# Nanobody variants against the arginine-lined face of GTP cyclohydrolase 1

The target is GTP cyclohydrolase 1 from *Pseudoclavibacter*, an enzyme that acts on GTP at the start of folate synthesis. The chain used here may be one domain of it. The binder is a nanobody. All structures and binding outcomes below were computed by models; none was measured.

Target: MVDQVAAQQAVRSFLIAVGLDPDDDVLRDTPARVAKAATELFAGVSADPAVLFEKTIVAQSHDLVAMTGITVRSLCAHHLLPMYGTASIAYLPDERIVGLSTLPHLVDLLASRPQVQETLTAQIADALMTGIDARGVLVTLRLHQDCVSARGARQQEAESVTVAARGELREPAGQTQALAALSDLSTKGRRREV

Starting nanobody: QVQLVESGGGLVQAGGSLRLSCAASGFTHSIVYVWWYRQAPGKEREWVAAISVADGKTWYADSVKGRFTISRDNAKNTVYLQMNSLKPEDTAVYYCNVLAEISDGDYLMYWGQGTQVTVSA

A model of the two together, with the target as the first chain:
Amino acid sequence: MVDQVAAQQAVRSFLIAVGLDPDDDVLRDTPARVAKAATELFAGVSADPAVLFEKTIVAQSHDLVAMTGITVRSLCAHHLLPMYGTASIAYLPDERIVGLSTLPHLVDLLASRPQVQETLTAQIADALMTGIDARGVLVTLRLHQDCVSARGARQQEAESVTVAARGELREPAGQTQALAALSDLSTKGRRREV
Amino acid sequence: QVQLVESGGGLVQAGGSLRLSCAASGFTHSIVYVWWYRQAPGKEREWVAAISVADGKTWYADSVKGRFTISRDNAKNTVYLQMNSLKPEDTAVYYCNVLAEISDGDYLMYWGQGTQVTVSA
């Protein structure tokens, strides 16, 4: 739960510390606007992903399940700057699968907090692995990070792709199958004009 | 700076051969898996071949089995795709895709910029 009064006061103090006048017409509403935005950006801080797996569906097949194009919007834990892009998730169900909205909700819950991209990728994979006792999980994140003074931020778009693989999808054959399936689904945004 | 550079594409007549290379440089983590993908105009990107660095095992899409061979030169940190008996339907941009291991089960993924292969009838 964000304390909006305290957050607003902290933002005002920050503006002063960096040499700005928070009573200037341009900045006067900025502390309140930042405090309000924090309710969305930090919505996941106290949330437990286990609640997303309370209602699961009995699997009718053990075939790989895959979803791509899941929006990721987060903050880099290093500087609290935007970190955003897409997630792709593949899993091998045992007895249970999740509904269509569960995977995007899981990603959003874990992303709505300060994050390190590699950690976010692993947390999504581990939560799904545990939540449905999956035989295997593979998660990819493709993120652009604005937080980059040490990584060549002044160059082009800086995207990093991280992968977390668990269970049967750690094995080379399983990884090839999962990554191929996700690549087949992932045509939006990569389609070239001819 | 991490780089993947594909090369070896070009124009070739049906029945001919090409050898693609994917040269990796600047990696601080060990490369563990390498894939080739291709994308023809107006089509979805499709997987072609894969190699596991640790044990050298290879996998191929059915459409290329027996015609394509993926291999690796560890000394040069380079992966090759030998493409024989080329057909017009092999026309595509070919991409190299690499996983480098951060820790057990966690990886960084890299894509090359692609190299054009055009097979004329």
């Amino acid at each position: 739960m964000v304390d909006q009064v305290a957050a607003q006061q902290a933002v005002r103090s920050f503006l002063i510390a960096v040499g700005l006048d928070p009573d200037d017409d341009v900045l006067r509403d900025t502390p309140a606007r930042v405090a309000k935005a924090a309710t969305e950006l930090f919505a996941g801080v106290s949330a437990d992903p286990a609640v997303l797996f309370e209602k699961t569906i009995v699997a009718q097949s053990h075939d790989l399940v895959a979803m791509t194009g899941i929006t990721v919007r987060s903050l880099c834990a290093h500087h609290l700057l935007p970190m955003y892009g897409t997630a792709s998730i593949a899993y091998l169900p045992d007895e249970r699968i999740v509904g269509l909205s569960t995977l995007p909700h899981l990603v959003d819950l874990l992303a709505s907090r300060p994050q390190v991209q590699e950690t976010l990728t692993a947390q999504i994979a581990d939560a799904l692995m545990t939540g449905i006792d999956a035989r295997g999980v593979l998660v990819t994140l493709r993120l652009h990070q604005d937080c980059v003074s040490a990584r060549g931020a002044r160059q082009q778009e800086a995207e990093s792709v991280t992968v977390a693989a668990r269970g049967e999808l750690r094995e080379p054959a399983g990884q090839t199958q999962a990554l191929a399936a996700l690549s087949d689904l992932s045509t939006k945004g990569r389609r070239r004009e001819v | 700076q991490v780089q993947l550079v594909e090369s070896g594409g070009g124009l070739v007549q049906a029945g001919g051969s090409l050898r693609l290379s994917c040269a990796a440089s600047g990696f601080t983590h060990s490369i563990v898996y390498v894939w080739w993908y291709r994308q023809a105009p107006g089509k979805e990107r499709e997987w072609v071949a894969a190699i596991s660095v640790a044990d050298g095992k290879t996998w191929y899409a059915d459409s290329v089995k027996g015609r394509f061979t993926i291999s690796r030169d560890n000394a040069k940190n380079t992966v090759y795709l030998q493409m024989n008996s080329l057909k017009p339907e092999d026309t595509a941009v070919y991409y190299c895709n690499v996983l480098a291991e951060i820790s057990d089960g966690d990886y960084l993924m890299y894509w090359g910029q692609g190299t054009q292969v055009t097979v004329s009838a």

Residues are numbered sequentially along each chain, not by an antibody scheme.

The site poses a mixed chemical problem. Target helices present a modest, largely uncharged surface (Pro172, Thr176, Leu179, Ala180), while a strand from Val161 to Arg166 offers backbone groups for hydrogen bonding. Around these sit several arginines, notably Arg166 and Arg170, and one acidic residue, Glu118. A binder must cover the greasy patches, pair with the strand and answer the positive charge together.

In the starting design, CDR3 did much of this. Binder Gly105, Tyr107 and Met109 made backbone hydrogen bonds to target Ala165, Val163 and Val161, and Asp104 and Asp106 formed salt bridges with Arg170 and Arg166. Trp35, Trp47 and Trp59 covered the helices. This design was the first incumbent.

## 1. I102K/G105A

The I102K/G105A double substitution was predicted to reduce affinity for the target by a large margin. Both positions are in CDR3. Ile102 had packed against target Glu118, and Gly105 had made backbone hydrogen bonds to Ala165 and Arg166. The model gave no reliable placement for the variant, so the fate of these contacts is unknown. An added methyl group at 105 may have crowded a tight spot, but the pair cannot be separated. The incumbent stayed.

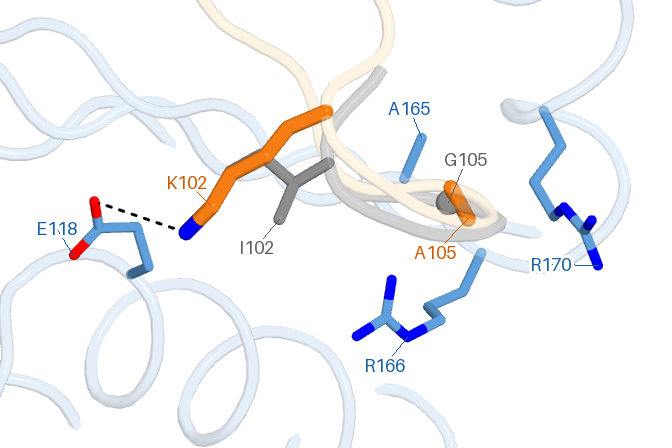
Close-up of I102K/G105A with target residues Glu118, Ala165, Arg166 and Arg170; the old side chains are gray, the new ones orange and the target's residues blue. Dashes in these pictures mark polar contacts in a single prediction; a bond that most other predictions lack is treated as absent in the text.

## 2. L108N

The L108N variant was set against the incumbent, and its predicted binding was found to be far inferior. Leu108, in CDR3, had only grazed target Val161 and Thr162. With asparagine there, the predicted complex lost its definition. So small a contact does not explain so large a loss. The incumbent was retained.

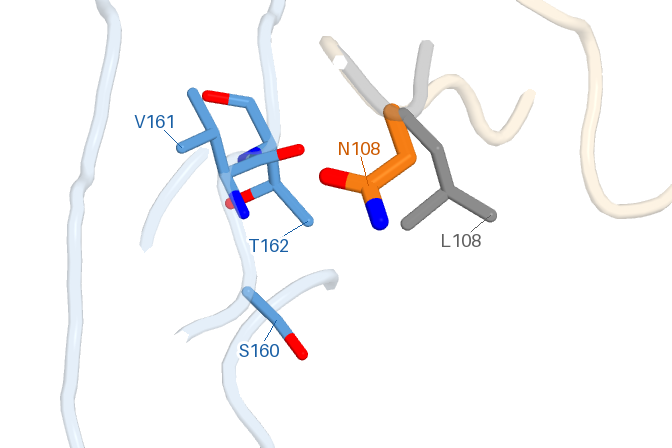
Close-up of L108N, laid onto the earlier design's pose, with target residues Ser160, Val161 and Thr162.

## 3. Y107W

Carrying Y107W, the binder was, in relation to the incumbent, severely impaired in predicted binding. Tyr107 sat mid-CDR3, where it packed on target Val163 and Gln175, hydrogen-bonded to Gln175 and paired through its backbone with Val163. No dependable pose emerged for the variant. Tryptophan is aromatic too, but bulkier and without tyrosine's hydroxyl, which may be why it was a poor replacement. Tyr107 was kept.

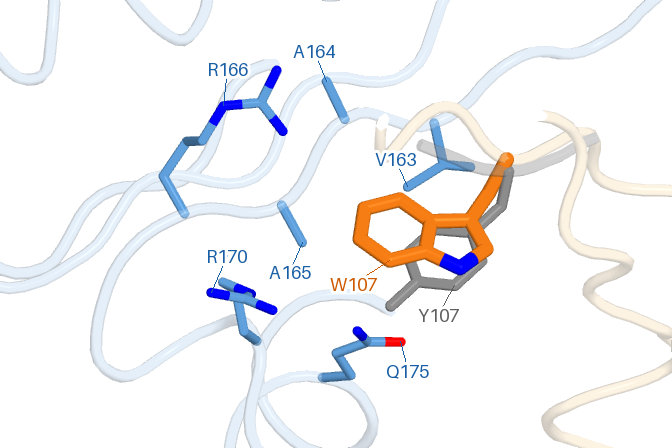
Close-up of Y107W, laid onto the earlier design's pose, with target residues Val163, Ala164, Ala165, Arg166, Arg170 and Gln175.

## 4. S52N/Y107L

Predicted effect on affinity, S52N/Y107L: strongly detrimental. Ser52, in CDR2, had made only marginal contact with target Pro172, whereas Tyr107 had the packing and hydrogen bonds described above. Once more the modelled interface was too uncertain to read. Leucine has neither an aromatic ring nor a hydroxyl to offer Gln175, a plausible reason for the loss, though S52N was not tested separately. Neither substitution was carried forward.

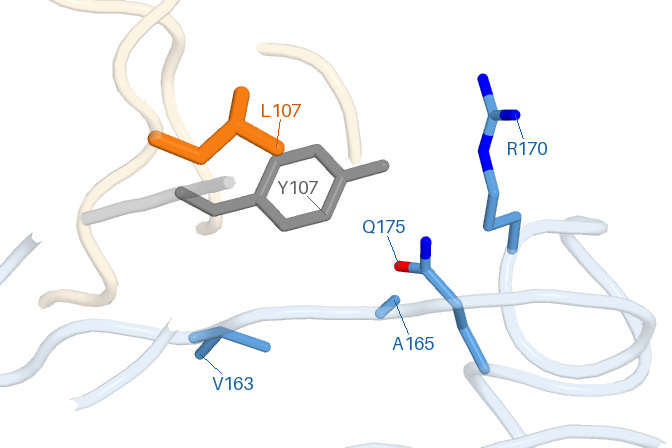
Close-up of Y107L, laid onto the earlier design's pose, with target residues Val163, Ala165, Arg170 and Gln175.

## 5. Y107L/M109R

Following Y107L/M109R, this binder was predicted to bind the target much less tightly. Met109, near the end of CDR3, had packed on target Val161, Val163 and Leu179 while its backbone paired with Val161. The prediction gave no trustworthy new contacts. Arginine would bring charge into a greasy pocket as leucine removed the tyrosine, so either change could have contributed. The incumbent remained unchanged.

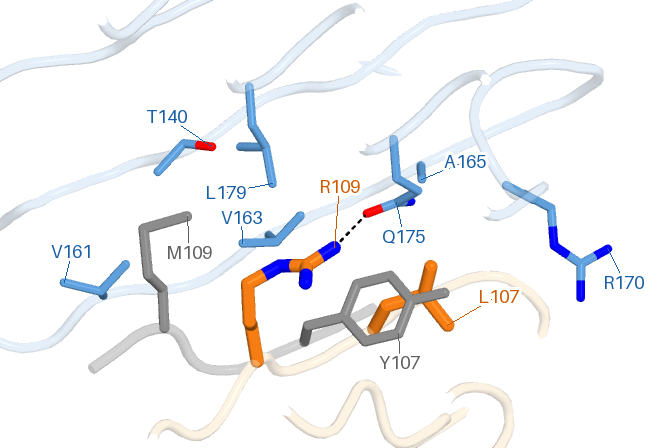
Close-up of Y107L/M109R with target residues Thr140, Val161, Val163, Ala165, Arg170, Gln175 and Leu179.

## 6. Y107M/M109L

Y107M/M109L in the binder was expected to lower affinity for the target, and by a wide margin. Both replacements were nonpolar, so the greasy character at 109 was preserved while the hydroxyl and ring at 107 were removed. The complex was again poorly resolved by the model. Loss of tyrosine's polar contact with target Gln175 is a reasonable suspect, but the pairing leaves the share of each substitution open. The incumbent held.

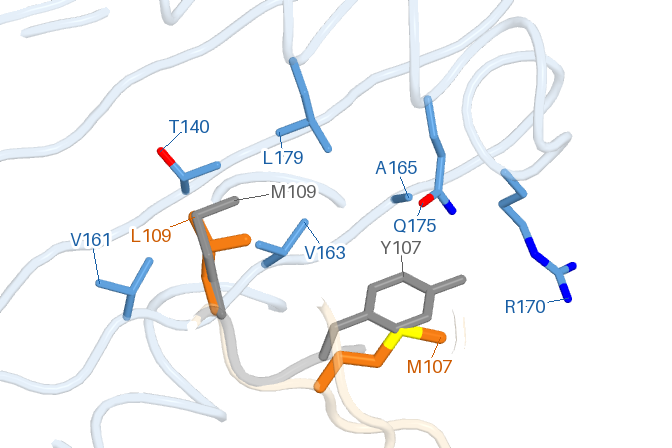
Close-up of Y107M/M109L, laid onto the earlier design's pose, with target residues Thr140, Val161, Val163, Ala165, Arg170, Gln175 and Leu179.

## 7. D106I/M109L

The D106I/M109L double substitution was predicted to reduce affinity for the target substantially. This time the contacts could be read. Asp106 had formed a salt bridge with target Arg166; Ile106 packed on Ala122 instead. Leu109 kept the backbone hydrogen bond to Val161 and the packing there, but not the packing on Val163 and Leu179. The pose shifted, and Trp59 lost its contact with Ala173. A nonpolar side chain cannot answer Arg166's charge, which probably contributed, though M109L may have as well. Both were dropped.

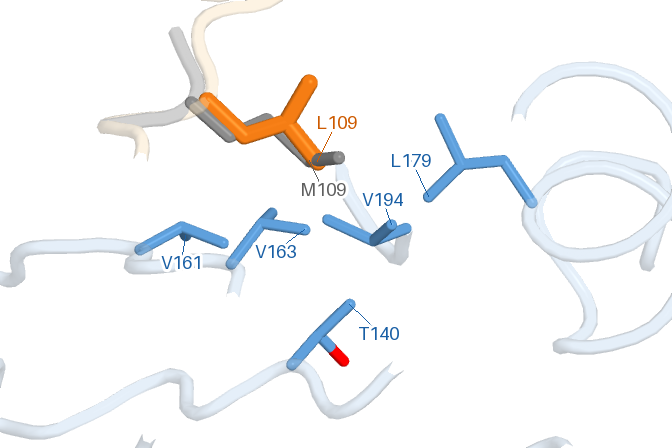
Close-up of M109L with target residues Thr140, Val161, Val163, Leu179 and Val194.

## 8. D104L

The D104L variant was set against the incumbent, and its predicted binding was found to be far inferior. Asp104, in CDR3, had formed a salt bridge with target Arg170. The model could not place the leucine variant with any confidence. Leucine has no charge to offer an arginine, the likeliest reason for the decline. Asp104 stayed in the incumbent.

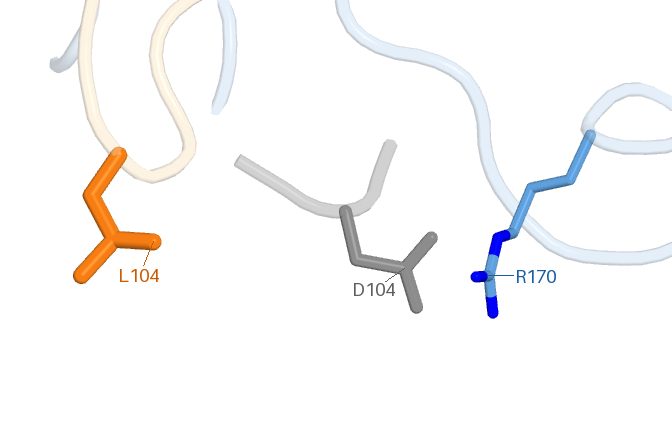
Close-up of D104L, laid onto the earlier design's pose, with target residue Arg170.

## 9. L99M/D106N

Carrying L99M/D106N, the binder was, in relation to the incumbent, improved in predicted binding. Leu99, at the start of CDR3, had been a peripheral neighbor of target Val163, Gln175 and Leu179; Met99 packed on Val163. At 106, the salt bridge with Arg166 gave way to a hydrogen bond from asparagine to the same arginine. Trp35 also gained packing on Gln175. Asparagine is uncharged but still polar, so it could keep a link to Arg166. Which substitution brought the gain is unresolved. Both were carried forward in the new incumbent.

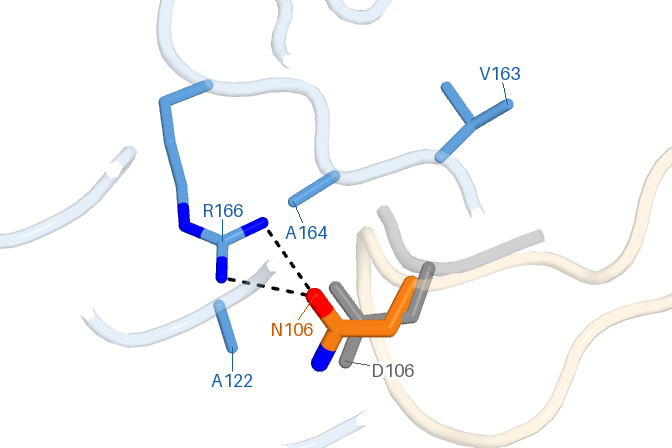
Close-up of D106N with target residues Ala122, Val163, Ala164 and Arg166.

## 10. Y33L/W59M

Predicted effect on affinity, Y33L/W59M: beneficial. Tyr33 in CDR1 and Trp59 in CDR2 had both packed on target Pro172. Leu33 made only light contact with Gln175, Thr176 and Leu179, while Met59 packed on Ala173 and Thr176. The pose shifted: Ser52 took up packing on Pro172, Trp111 packed on Val161, and Glu101 formed a salt bridge with Arg170, although Trp35 gave up Gln175. Smaller, flexible side chains may have let the binder settle differently, with the new salt bridge a likely benefit. The two effects cannot be divided. Both substitutions joined the incumbent.

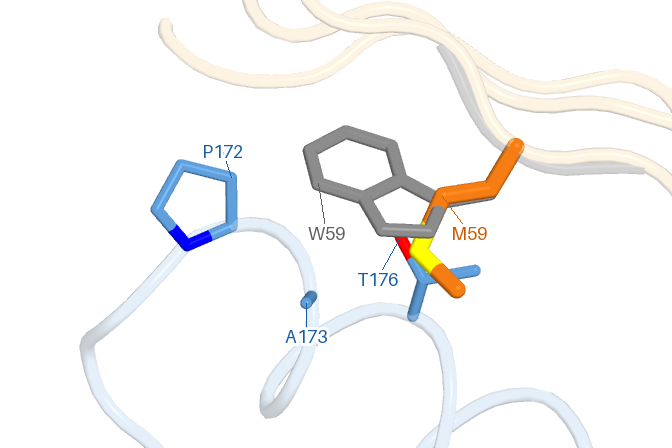
Close-up of W59M, with the old binder laid onto the new pose, and target residues Pro172, Ala173 and Thr176.

## 11. M59W/G105S

Following M59W/G105S, this binder was predicted to bind the target less tightly. Trp59 regained packing on target Pro172 and kept Ala173 and Thr176. Ser105 preserved the backbone hydrogen bonds to Ala165 and Arg166, and added packing and a hydrogen bond to Arg170. Trp35 and Met109 also gained packing. Against this, the pose shifted, Trp47 lost Thr176, and Glu101 lost its salt bridge with Arg170. That lost charge pairing may have outweighed the gains, but the contact list is mixed and the pair was not split. The incumbent kept Met59 and Gly105.

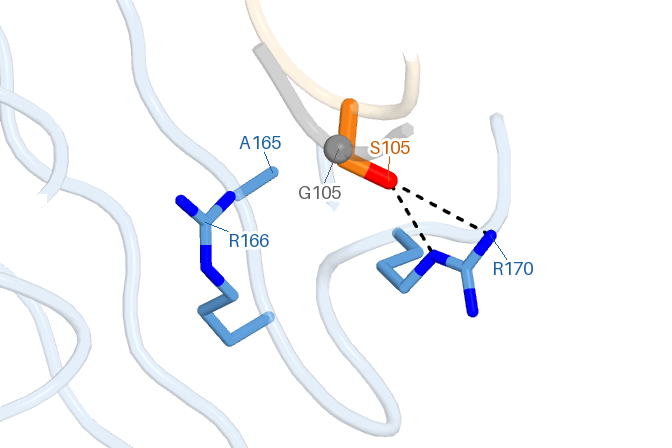
Close-up of G105S with target residues Ala165, Arg166 and Arg170.

## 12. Y107W

Y107W in the binder, now tried on the updated incumbent, was expected to lower affinity for the target. The pose was readable here. Trp107 kept the backbone pairing with target Val163 and packed more widely, on Val163, Ala164, Ala165 and Gln175. It lost the hydrogen bond to Gln175, and with a shift in pose the Glu101 salt bridge with Arg170 disappeared. The extra aromatic surface apparently did not repay those polar losses. Tyr107 remained.

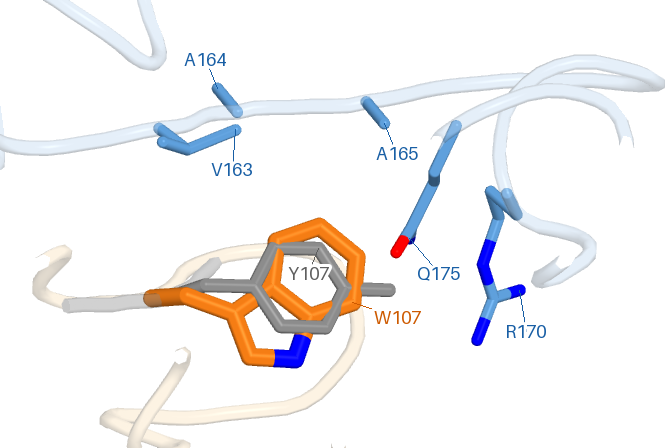
Close-up of Y107W with target residues Val163, Ala164, Ala165, Arg170 and Gln175.

## 13. Y107R

The Y107R substitution was predicted to reduce affinity for the target. Arg107 kept the backbone pairing with target Val163 and a hydrogen bond to Gln175, and its side chain reached the backbone of Arg170. It lost the packing on Val163, however, and brought a positive charge close to that of Arg170. Trp111 also lost Val161 as the pose moved. Repulsion between like charges is a likely cost. The incumbent was not changed.

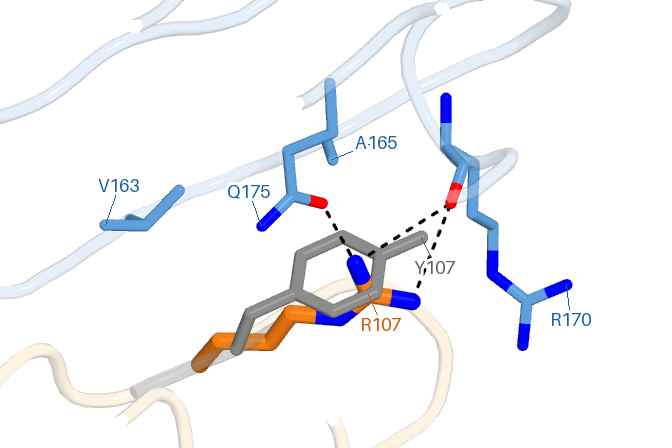
Close-up of Y107R with target residues Val163, Ala165, Arg170 and Gln175.

## 14. N106F

The N106F variant was set against the incumbent, and its predicted binding was found to be far inferior. Asn106 had hydrogen-bonded to target Arg166. With phenylalanine, no convincing binding mode was obtained. A large nonpolar ring cannot replace that polar contact, which may account for the loss. Asn106 was retained.

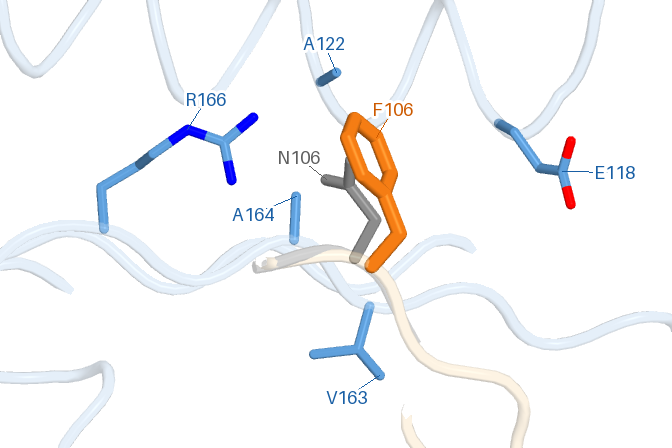
Close-up of N106F with target residues Glu118, Ala122, Val163, Ala164 and Arg166.

## 15. D104E

Carrying D104E, the binder was, in relation to the incumbent, improved in predicted binding. Glu104 kept the salt bridge with target Arg170 and also packed on it. The pose shifted: Trp35 gained Thr176 and Ala180, and Glu44 packed on Arg190, while Trp47, Ser52 and Met59 each lost a contact. Glutamate has the same charge as aspartate on a longer side chain, which probably helped it cover the arginine. Glu104 entered the new incumbent.

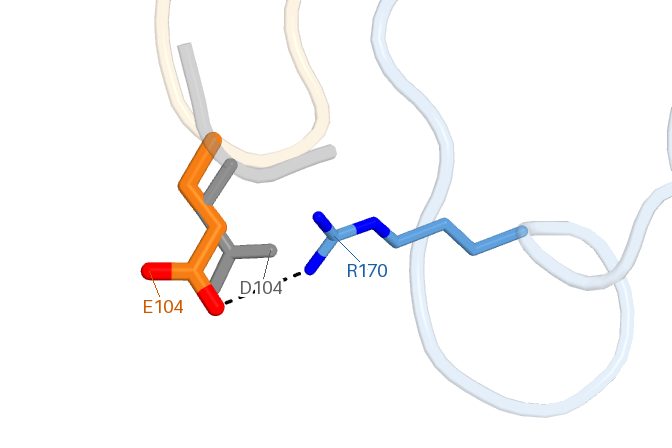
Close-up of D104E with target residue Arg170.

## 16. L33M/W35P

Predicted effect on affinity, L33M/W35P: detrimental. Both positions are in CDR1. Met33 exchanged packing on target Thr176 for Pro172 and Gln175. Trp35 had packed on Thr176, Leu179 and Ala180; Pro35 held no lasting contact. Trp47 gained packing on Thr176 and a backbone hydrogen bond to Ser183 but lost its hydrogen bond to Asp184, and Met99 lost Leu179. Proline's much smaller surface probably left the helix less well covered, though L33M was not isolated. The incumbent kept Leu33 and Trp35.

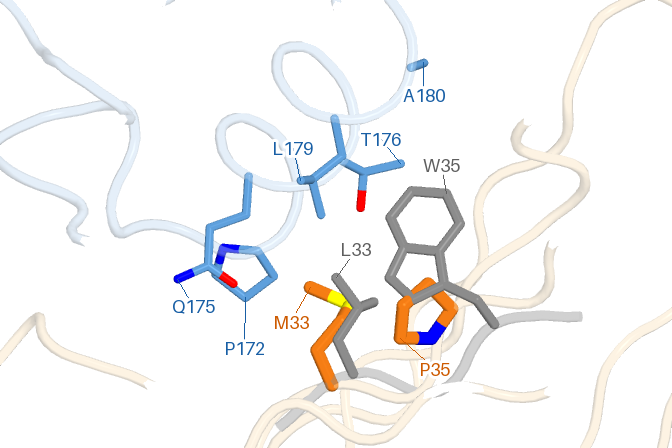
Close-up of L33M/W35P with target residues Pro172, Gln175, Thr176, Leu179 and Ala180.

## 17. E104G

Following E104G, this binder was predicted to bind the target less tightly. Glu104 had packed on and formed a salt bridge with target Arg170; Gly104 was left with only slight contact there. Trp35 lost Thr176 and Ala180, and Trp47 lost its hydrogen bond to Asp184, despite new packing by Ser52 on Pro172 and Trp111 on Arg142. Glycine has no side chain with which to meet the arginine, the simplest explanation. Glu104 stayed.

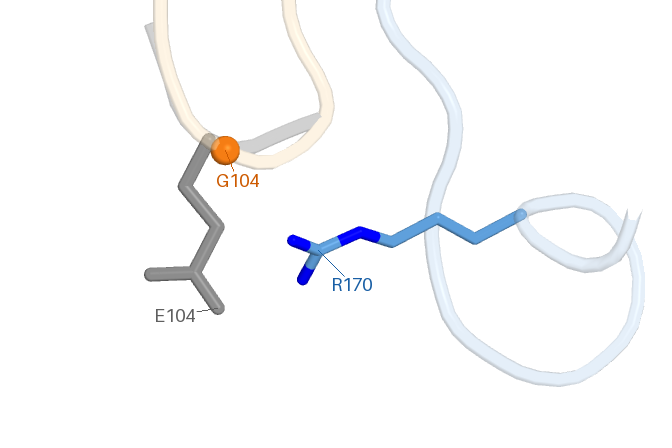
Close-up of E104G with target residue Arg170.

## The resulting design

The best design overall was the last incumbent, carrying Y33L/W59M/L99M/D104E/D106N. It was predicted to bind far better than the starting nanobody, in a confidently modelled pose.

Final nanobody: QVQLVESGGGLVQAGGSLRLSCAASGFTHSIVLVWWYRQAPGKEREWVAAISVADGKTMYADSVKGRFTISRDNAKNTVYLQMNSLKPEDTAVYYCNVMAEISEGNYLMYWGQGTQVTVSA

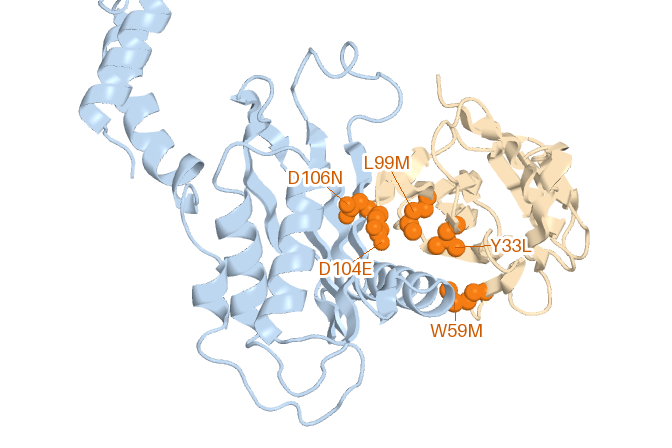
The whole final complex, with the target in pale blue, the binder in pale orange and the side chains that differ from the start as orange spheres.

## What this target wants from a binder

The predictions favor an acidic side chain at binder position 104, facing target Arg170. This is the clearest lesson: glutamate was preferred to aspartate, and leucine and glycine both did worse when tested alone. Glu101 can add a second salt bridge to Arg170, though it was never itself substituted.

At 107, the predictions favor tyrosine, which combines packing on Val163 with a hydrogen bond to Gln175. Tryptophan and arginine each fell short alone; leucine and methionine failed only in company. At 106, a polar side chain that can reach Arg166 looks preferable to a nonpolar one. Asparagine succeeded alongside L99M, so its advantage over aspartate is unproven.

Toward the helices, the predictions favor keeping Trp35 broad and nonpolar, with leucine at 33 and methionine at 59, but these rest on paired substitutions. Met109 suits the greasy ground of Val161, Val163 and Leu179, and Gly105 supports the strand pairing; their replacements were likewise never isolated. Leu108 is best left alone, for reasons the contacts do not show.

The main things to avoid are added positive charge near Arg170, and nonpolar side chains where an arginine needs a partner. Binder Lys43, which sits close to target Arg191, is a possible liability of the first kind that remains untested.